The target is an HD domain-containing protein from an uncultured bacterium.

Target sequence: MSNIVNQATEFAKAEYAKHDPMHRWDHVEQVMDMALYLEDFYRDETDPEVLRLAVIFHDIWYENYDEHADRSVDVAIDFLKIKSYPEEKIALVTRAMLDHSWPHRRRDWDSRTMEWKIIYDSDKFHLALSPSWYDKYFSQLYLPETKIKVQEKRNEILC

Starting minibinder sequence: MKVEIFRITRYGLPVAEVELLDDDDDDPENNIINFVIDEDGELWVVAERKFSDEFIEELKKLI

The predicted pose of the binder on its target:
């Protein structure tokens, strides 16, 4: 684990503790577990440090749904600049954090990176497991490996 | 008011998940309201859009 990822983790835990119970650090851990699982299938298309930083920061500002993605990006930029993180890598982190609330609301959909796709699917993974939302969220998952994992987990729950 | 209520557990906490039926919002998350009780017993209303206090109080009568 790189030093910048460790520093971001310690900073982020304090910020997530301020959120509602659905958006605290255990949400980040859940997303991270799935993101690292998906990373394994896409190692040649992902920057591991960018992916981890983007997961850590993706919901770090959460006072409301409409602004959370953009404001979380602002927090990430401020932190990484203070740490003198390379500007080119900061840009990759912010691209991975682009608004993930609904994938078809942004006109820049085709420019989304593999890190973004992994985080989107990892964030929506547990919604896709929900009995009330399976039919809606399953079709909105981006990566085939996420869909396979959803089916595996649903089979485990039903058994 | 057309809703469906699921009583679930998330992050070890009891949650009443309310789905708004017949809402035509494209983002499924805008149709969900979560009523969660934290470890201290405090009730949180977690939603992805704003709802009036009156609407929330009506939902509380159903959960």
């Amino acid at each position: 684990m790189s030093n910048i990822v460790n520093q971001a983790t310690e900073f982020a835990k304090a910020e997530y503790a301020k959120h509602d119970p659905m958006h605290r650090w255990d949400h980040v851990e859940q997303v991270m577990d799935m993101a690292l699982y998906l990373e394994d299938f896409y190692r040649d298309e992902t920057d591991p440090e960018v992916l981890r930083l983007a997961v850590i920061f993706h919901d770090i500002w959460y006072e409301n749904y409409d602004e959370h993605a953009d404001r979380s990006v602002d927090v990430a930029i401020d932190f990484l600049k203070i740490k003198s993180y390379p500007e080119e890598k900061i840009a990759l982190v912010t691209r991975a954090m682009l608004d993930h609330s609904w994938p078809h609301r942004r006109r820049d959909w085709d420019s989304r990176t593999m890190e973004w796709k992994i985080i989107y699917d990892s964030d929506k993974f547990h919604l896709a497991l929900s009995p009330s939302w399976y039919d809606k969220y399953f079709s909105q998952l981006y990566l085939p490996e996420t869909k396979i994992k959803v089916q595996e987990k649903r089979n485990e729950i039903l058994c | 008011m057309k809703v469906e209520i699921f009583r679930i557990t998330r992050y070890g906490l009891p949650v009443a998940e309310v789905e708004l039926l017949d809402d035509d919002d494209d983002d499924p998350e805008n149709n969900i309201i979560n009523f969660v009780i934290d470890e201290d017993g405090e009730l949180w209303v977690v939603a992805e859009r704003k709802f009036s206090d009156e609407f929330i109080e009506e939902l509380k009568k159903l959960i």

All structures and binding effects described here are computed predictions, and none has been measured experimentally.

The first variant changes glutamate 17 to arginine in the binder's second strand, where the glutamate only grazes the target's Ser130, Ser132 and Trp133. Predicted binding is stronger, and this becomes the parent sequence, against which new variants are compared. Arg17 makes no lasting contact, but the binder's Arg10 gains contacts with target Gln30 and His126, so the benefit may be indirect.

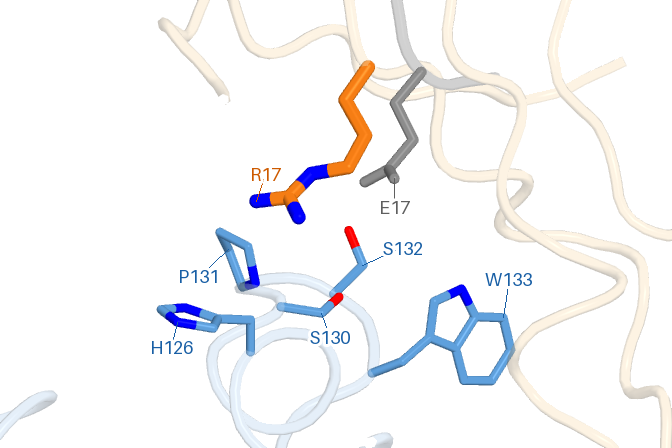
Glutamate 17 to arginine near target Ser130, Ser132 and Trp133, with the old side chain gray, the new one orange and target residues blue. Only one of the repeated predictions is pictured each time, with dashes for its possible hydrogen bonds; the text counts only contacts that most of the models share.

Glutamate 29 to methionine alters a binder loop residue that forms a salt bridge with target Lys124, hydrogen-bonds to Tyr65 and rests against Leu127 and Tyr137. The mutation is predicted to impair binding and is not kept. Met29 touches only Leu127, which in this background apparently does not repay the lost polar bonds.

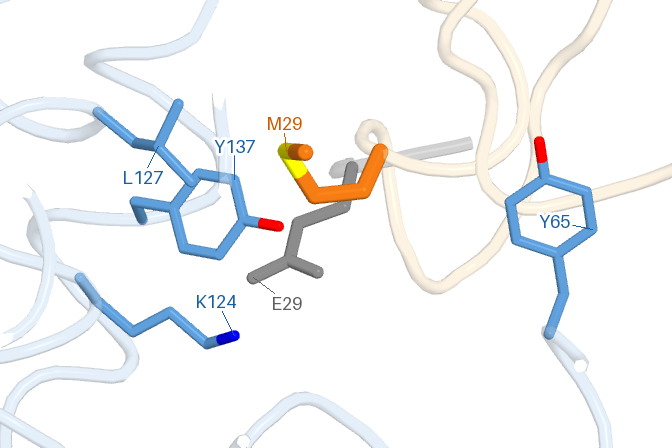
Glutamate 29 to methionine, with target Tyr65, Lys124, Leu127 and Tyr137.

In the binder's fourth strand, valine 46 to asparagine replaces a side chain lying against target Asp20 and Met22. Predicted binding is much weaker, so the valine stays. The variant cannot be placed reliably on the target, perhaps because a polar amide suits both the strand and the neighboring methionine poorly.

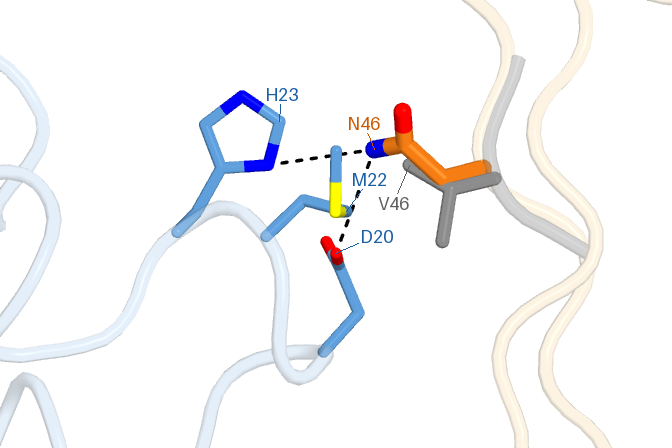
Valine 46 to asparagine, with target Asp20, Met22 and His23.

The next variant pairs phenylalanine 6 to leucine, at a first-strand position touching target Pro131, with glutamate 29 to methionine, at the salt bridge to target Lys124. The pair is predicted to impair binding severely and is dropped. Leu6 has no stable partner, while Met29 retains only Leu127 and a backbone hydrogen bond to Tyr137 on the target. The two losses may compound each other.

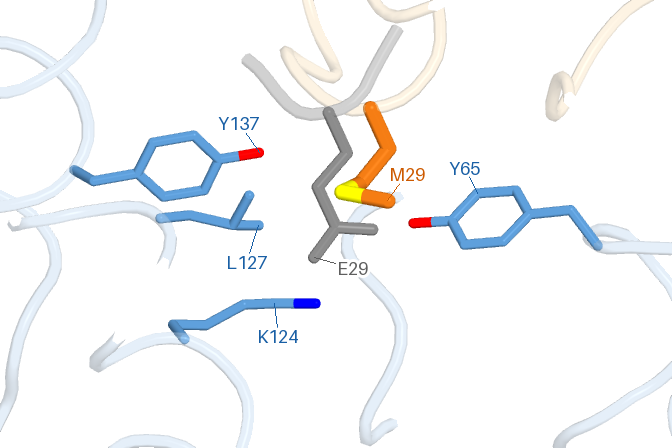
Glutamate 29 to methionine in the double mutant, beside target Tyr65, Lys124, Leu127 and Tyr137.

Glutamate 4 to serine, glutamate 19 to asparagine and aspartate 27 to leucine come together. Glu4, in the first strand, brushes target Ser132; Glu19, in the second, hydrogen-bonds to target Ser130 and Ser132; and the loop residue Asp27 engages target Tyr65, Trp102 and Arg105. Predicted binding is far weaker, and the parent sequence stands. None of the replacements makes more than a glancing contact. Lost hydrogen bonds and the lost Arg105 salt bridge are plausible causes, though their shares cannot be separated.

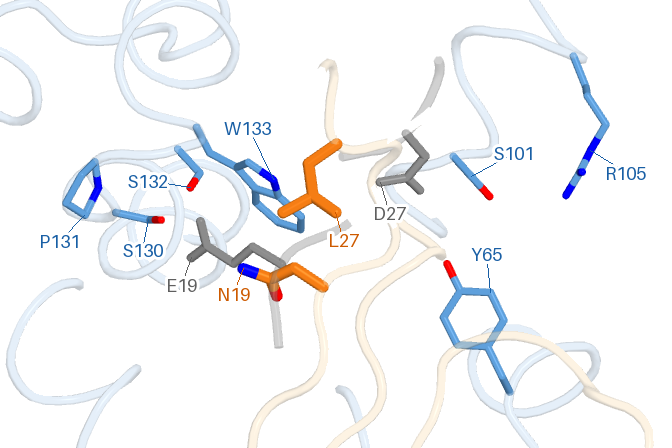
Glutamate 19 to asparagine and aspartate 27 to leucine, with target Tyr65, Arg105, Ser130, Ser132 and Trp133.

Arginine 10 to lysine is combined with asparagine 30 to threonine. The first-strand arginine lies against target Met22 and His126 and hydrogen-bonds to Gln30, whereas the loop asparagine scarcely reaches Tyr65. Predicted binding is essentially unchanged, and neither mutation is adopted. Lys10 keeps only Met22, while Thr30 settles against Tyr65, so losses and gains may cancel.

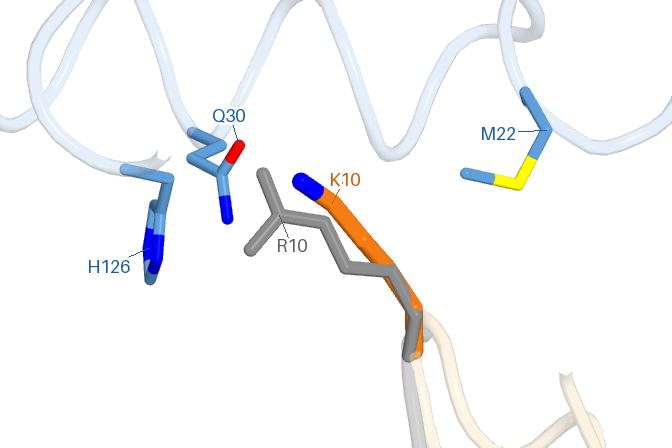
Arginine 10 to lysine, with target Met22, Gln30 and His126.

Arginine 10 to tyrosine changes the same partner of Met22, Gln30 and His126, now alongside aspartate 27 to glutamate, at the contact with target Tyr65, Trp102 and Arg105. Weaker binding is predicted, and the variant is set aside. Tyr10 holds Met22 and bonds to its backbone, while Glu27 touches target Ser101 and Trp102 without the aspartate's polar bonds. The binder's Tyr11 also loses target Met22 and His27, suggesting that a disturbed neighbor adds to the cost.

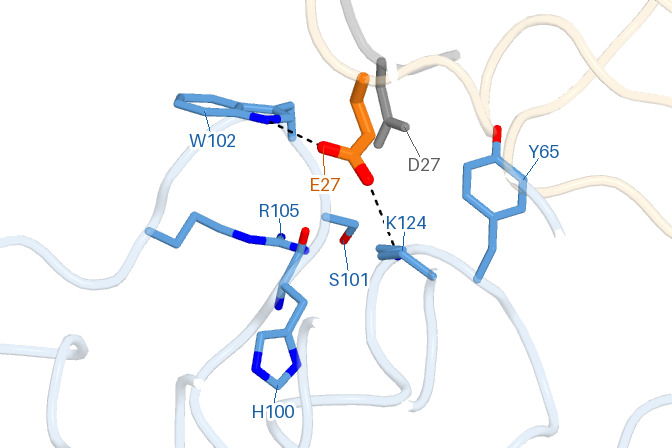
Aspartate 27 to glutamate, with target Tyr65, Ser101, Trp102 and Arg105.

Three binder loop mutations follow: tyrosine 11 to phenylalanine, asparagine 30 to aspartate and glutamate 48 to arginine. Tyr11 nestles against the target's Met22, Asp26, His27 and Gln30, hydrogen-bonding to the latter two. Asn30 skims target Tyr65, and Glu48 rests on that ring while bonding to target Tyr62. Predicted binding stays about level, and the parent sequence is retained. Phe11 preserves the packing without the hydrogen bonds, Asp30 has no steady partner, and Arg48 bonds to Tyr65 but approaches the positive target Lys124. The ring at position 11 may matter more than its hydroxyl, although the other mutations could mask a loss.

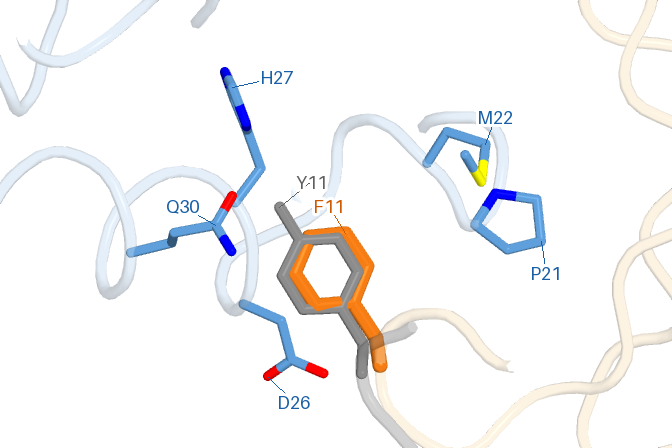
Tyrosine 11 to phenylalanine, with target Met22, Asp26, His27 and Gln30.

Glutamate 29 to aspartate shortens the binder side chain that meets target Tyr65, Lys124, Leu127 and Tyr137. This makes little difference to predicted binding and is not carried forward. Asp29 gives up Tyr65 and Leu127 but keeps the Lys124 salt bridge and adds a hydrogen bond to Tyr137, which probably lets either acid serve.

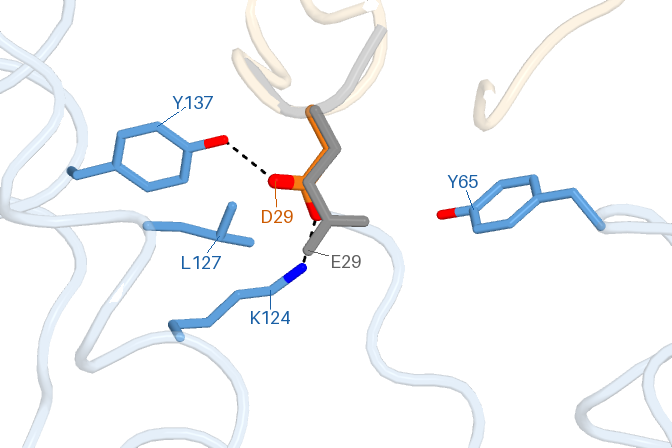
Glutamate 29 to aspartate, with target Tyr65, Lys124, Leu127 and Tyr137.

Another variant joins asparagine 31 to leucine, in a loop touching target Trp133, with asparagine 34 to arginine and aspartate 38 to proline, in the third strand. There Asn34 contacts target Met22, and Asp38 lies at the edge of target Pro21. The combination is predicted to impair binding greatly and is discarded. No dependable bound arrangement emerges. Proline may disrupt the strand, or arginine may crowd Met22, but no mutation is tested alone.

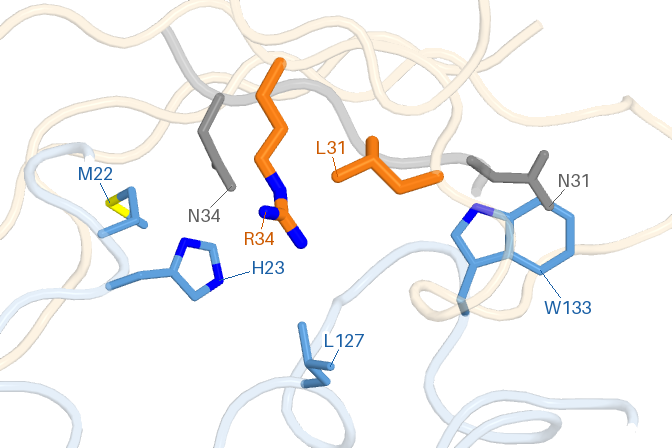
Asparagine 34 to arginine and asparagine 31 to leucine, laid onto the parent's pose near target Met22 and Trp133.

Aspartate 26 to glutamate accompanies tryptophan 44 to leucine. The binder's Asp26, in a loop, touches target Trp102 and bonds through its backbone to Gln140, while Trp44, in the fourth strand, covers target Asp20 and Pro21. Predicted binding is much weaker, and both mutations are rejected. Glu26 keeps only Trp102, and Leu44 only Pro21. Losing the broad indole surface is a likely contributor, though the loop mutation may share responsibility.

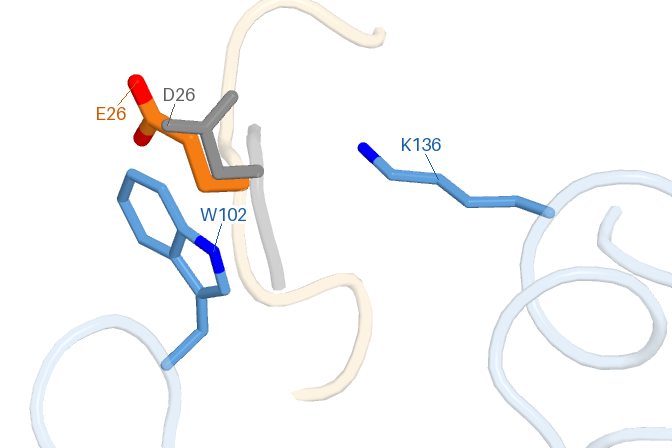
Aspartate 26 to glutamate on the binder, with target Trp102 and Lys136.

In the second strand, arginine 17 to lysine is paired with glutamate 19 to glutamine. Arg17 has no regular partner, whereas Glu19 bonds to target Ser130 and Ser132 and leans on Trp133. The pair is predicted to impair binding, leaving the parent sequence in place. Lys17 just reaches Ser130, and Gln19 keeps both serine side chains but loses the bond to the Ser132 backbone. That loss, with others elsewhere in the interface, may explain the decline.

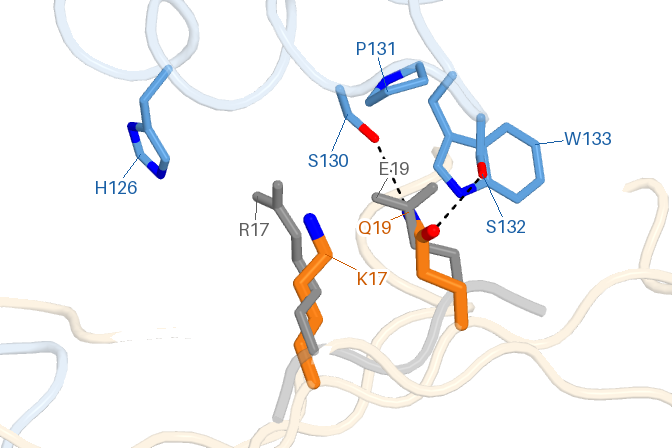
Glutamate 19 to glutamine and arginine 17 to lysine, with target Ser130, Ser132 and Trp133.

Aspartate 24 to proline, glutamate 29 to methionine and glutamate 48 to arginine replace three acids in the binder's loops. Asp24 and Glu29 form salt bridges with target Lys136 and Lys124, respectively, and Glu48 contacts target Tyr62 and Tyr65. Stronger binding is predicted, making this the new parent sequence. Pro24 has no stable contact, Met29 lies against target Leu127 and Trp133, and Arg48 both touches and hydrogen-bonds to Tyr65. The binder's Arg17, Asp26 and Asp27 gain contacts with target Trp133, Lys136 and Tyr137, respectively. Because Met29 alone is unfavorable, its companions may reposition the loop so that nonpolar packing can replace the salt bridge.

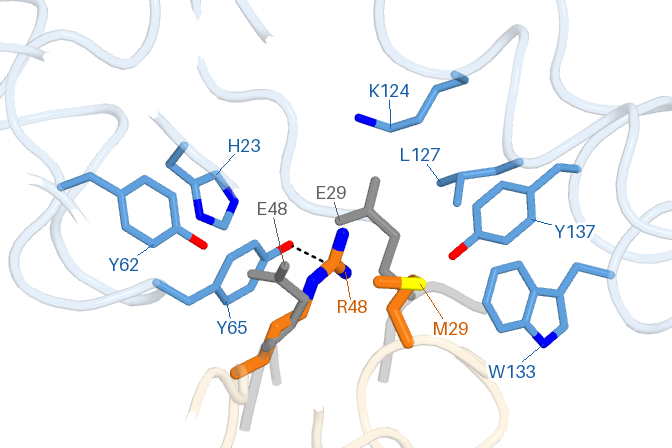
Glutamate 29 to methionine and glutamate 48 to arginine, with target Tyr62, Tyr65, Lys124, Leu127 and Trp133.

Glutamate 19 to leucine is next tried with tryptophan 44 to glutamine. Glu19 now only skims target Trp133, while Trp44 spans target His19, Asp20 and Pro21. Predicted binding is far weaker, and neither mutation is kept. The complex has no trustworthy geometry, but a second large decline on replacing Trp44 points toward a need for its aromatic surface, without isolating it.

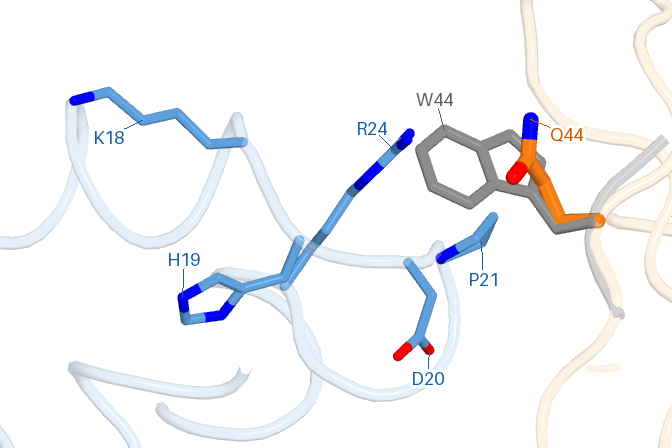
Tryptophan 44 to glutamine, laid onto the parent's pose near target His19, Asp20 and Pro21.

Valine 36 to alanine and valine 46 to glutamine affect the third and fourth strands, where Val36 meets target Pro21 and Val46 meets target Asp20 and Met22. Together they are predicted to impair binding sharply, so both valines remain. As with asparagine at position 46, no reliable placement is found. This target loop seems to prefer compact nonpolar partners, and alanine may further thin the packing.

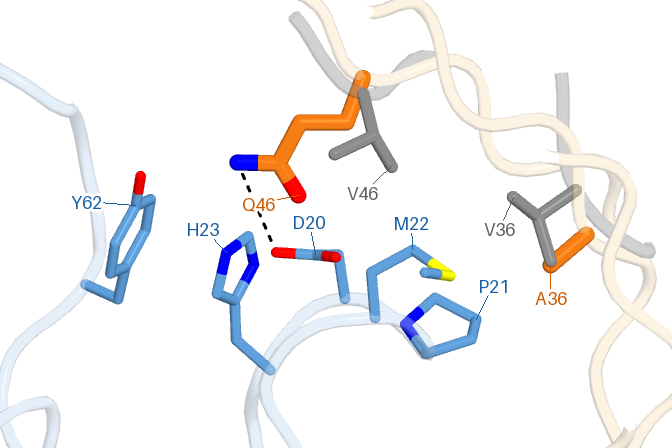
Valine 46 to glutamine and valine 36 to alanine, with target Asp20, Pro21 and Met22.

Phenylalanine 6 to leucine, in the first strand, is combined with phenylalanine 51 to tyrosine, in a loop. Neither phenylalanine consistently touches the target in the current parent sequence. The variant is predicted to improve binding and is adopted. Neither new residue makes a steady contact, so the contacts do not explain the gain.

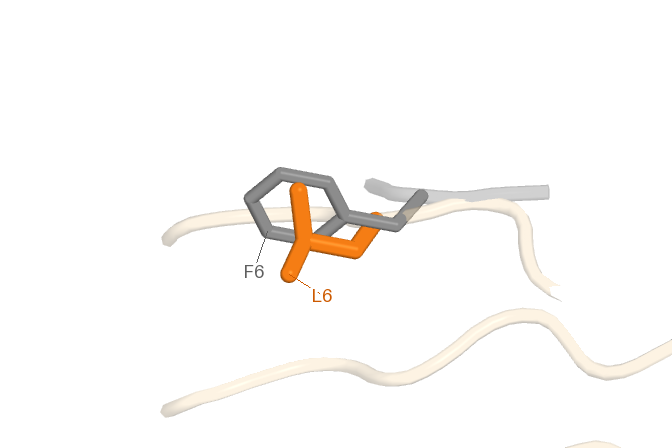
Phenylalanine 6 to leucine, with no target residue near enough to be drawn.

This variant is the best overall, with much stronger predicted binding than the starting design and a confidently modelled interface. It carries Leu6, Arg17, Pro24, Met29, Arg48 and Tyr51.

Final sequence: MKVEILRITRYGLPVARVELLDDPDDDPMNNIINFVIDEDGELWVVARRKYSDEFIEELKKLI

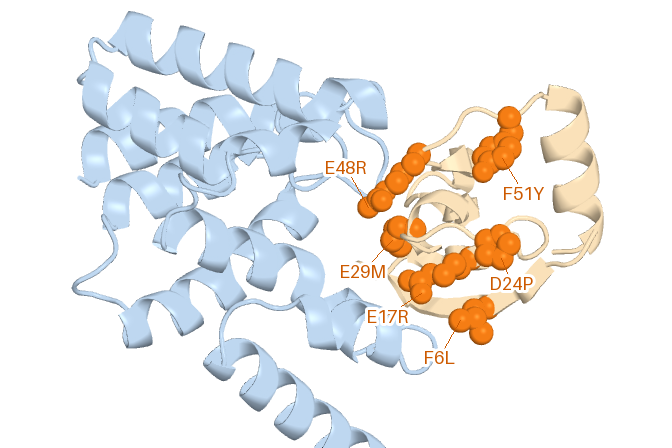
The final complex, with the target pale blue, the binder pale orange and side chains that differ from the start as orange spheres.

The predictions favor a binder that covers the target loop from His19 to Met22 with nonpolar side chains: a broad aromatic at binder position 44 and valines at 36 and 46, with Leu13 also against target Pro21. Beside this patch, an aromatic ring at binder position 11 meets target Met22, Asp26 and His27, and a long basic residue at 10 appears suitable. At a second patch, the binder's Arg17, Pro28, Met29 and Ile32 gather around target Trp133, while its Asp26 and Asp27 hydrogen-bond to target Lys136 and Tyr137, and its Arg48 rests on target Tyr65. Position 29 accepts either acid opposite target Lys124, and methionine is favored there only in the company of Pro24 and Arg48.

The clearest thing to avoid is a polar amide at binder position 46. On the less certain evidence of combined mutations, the predictions also disfavor shrinking Trp44, replacing Glu19 or Asp27, and introducing proline or a bulky charged residue into the third strand.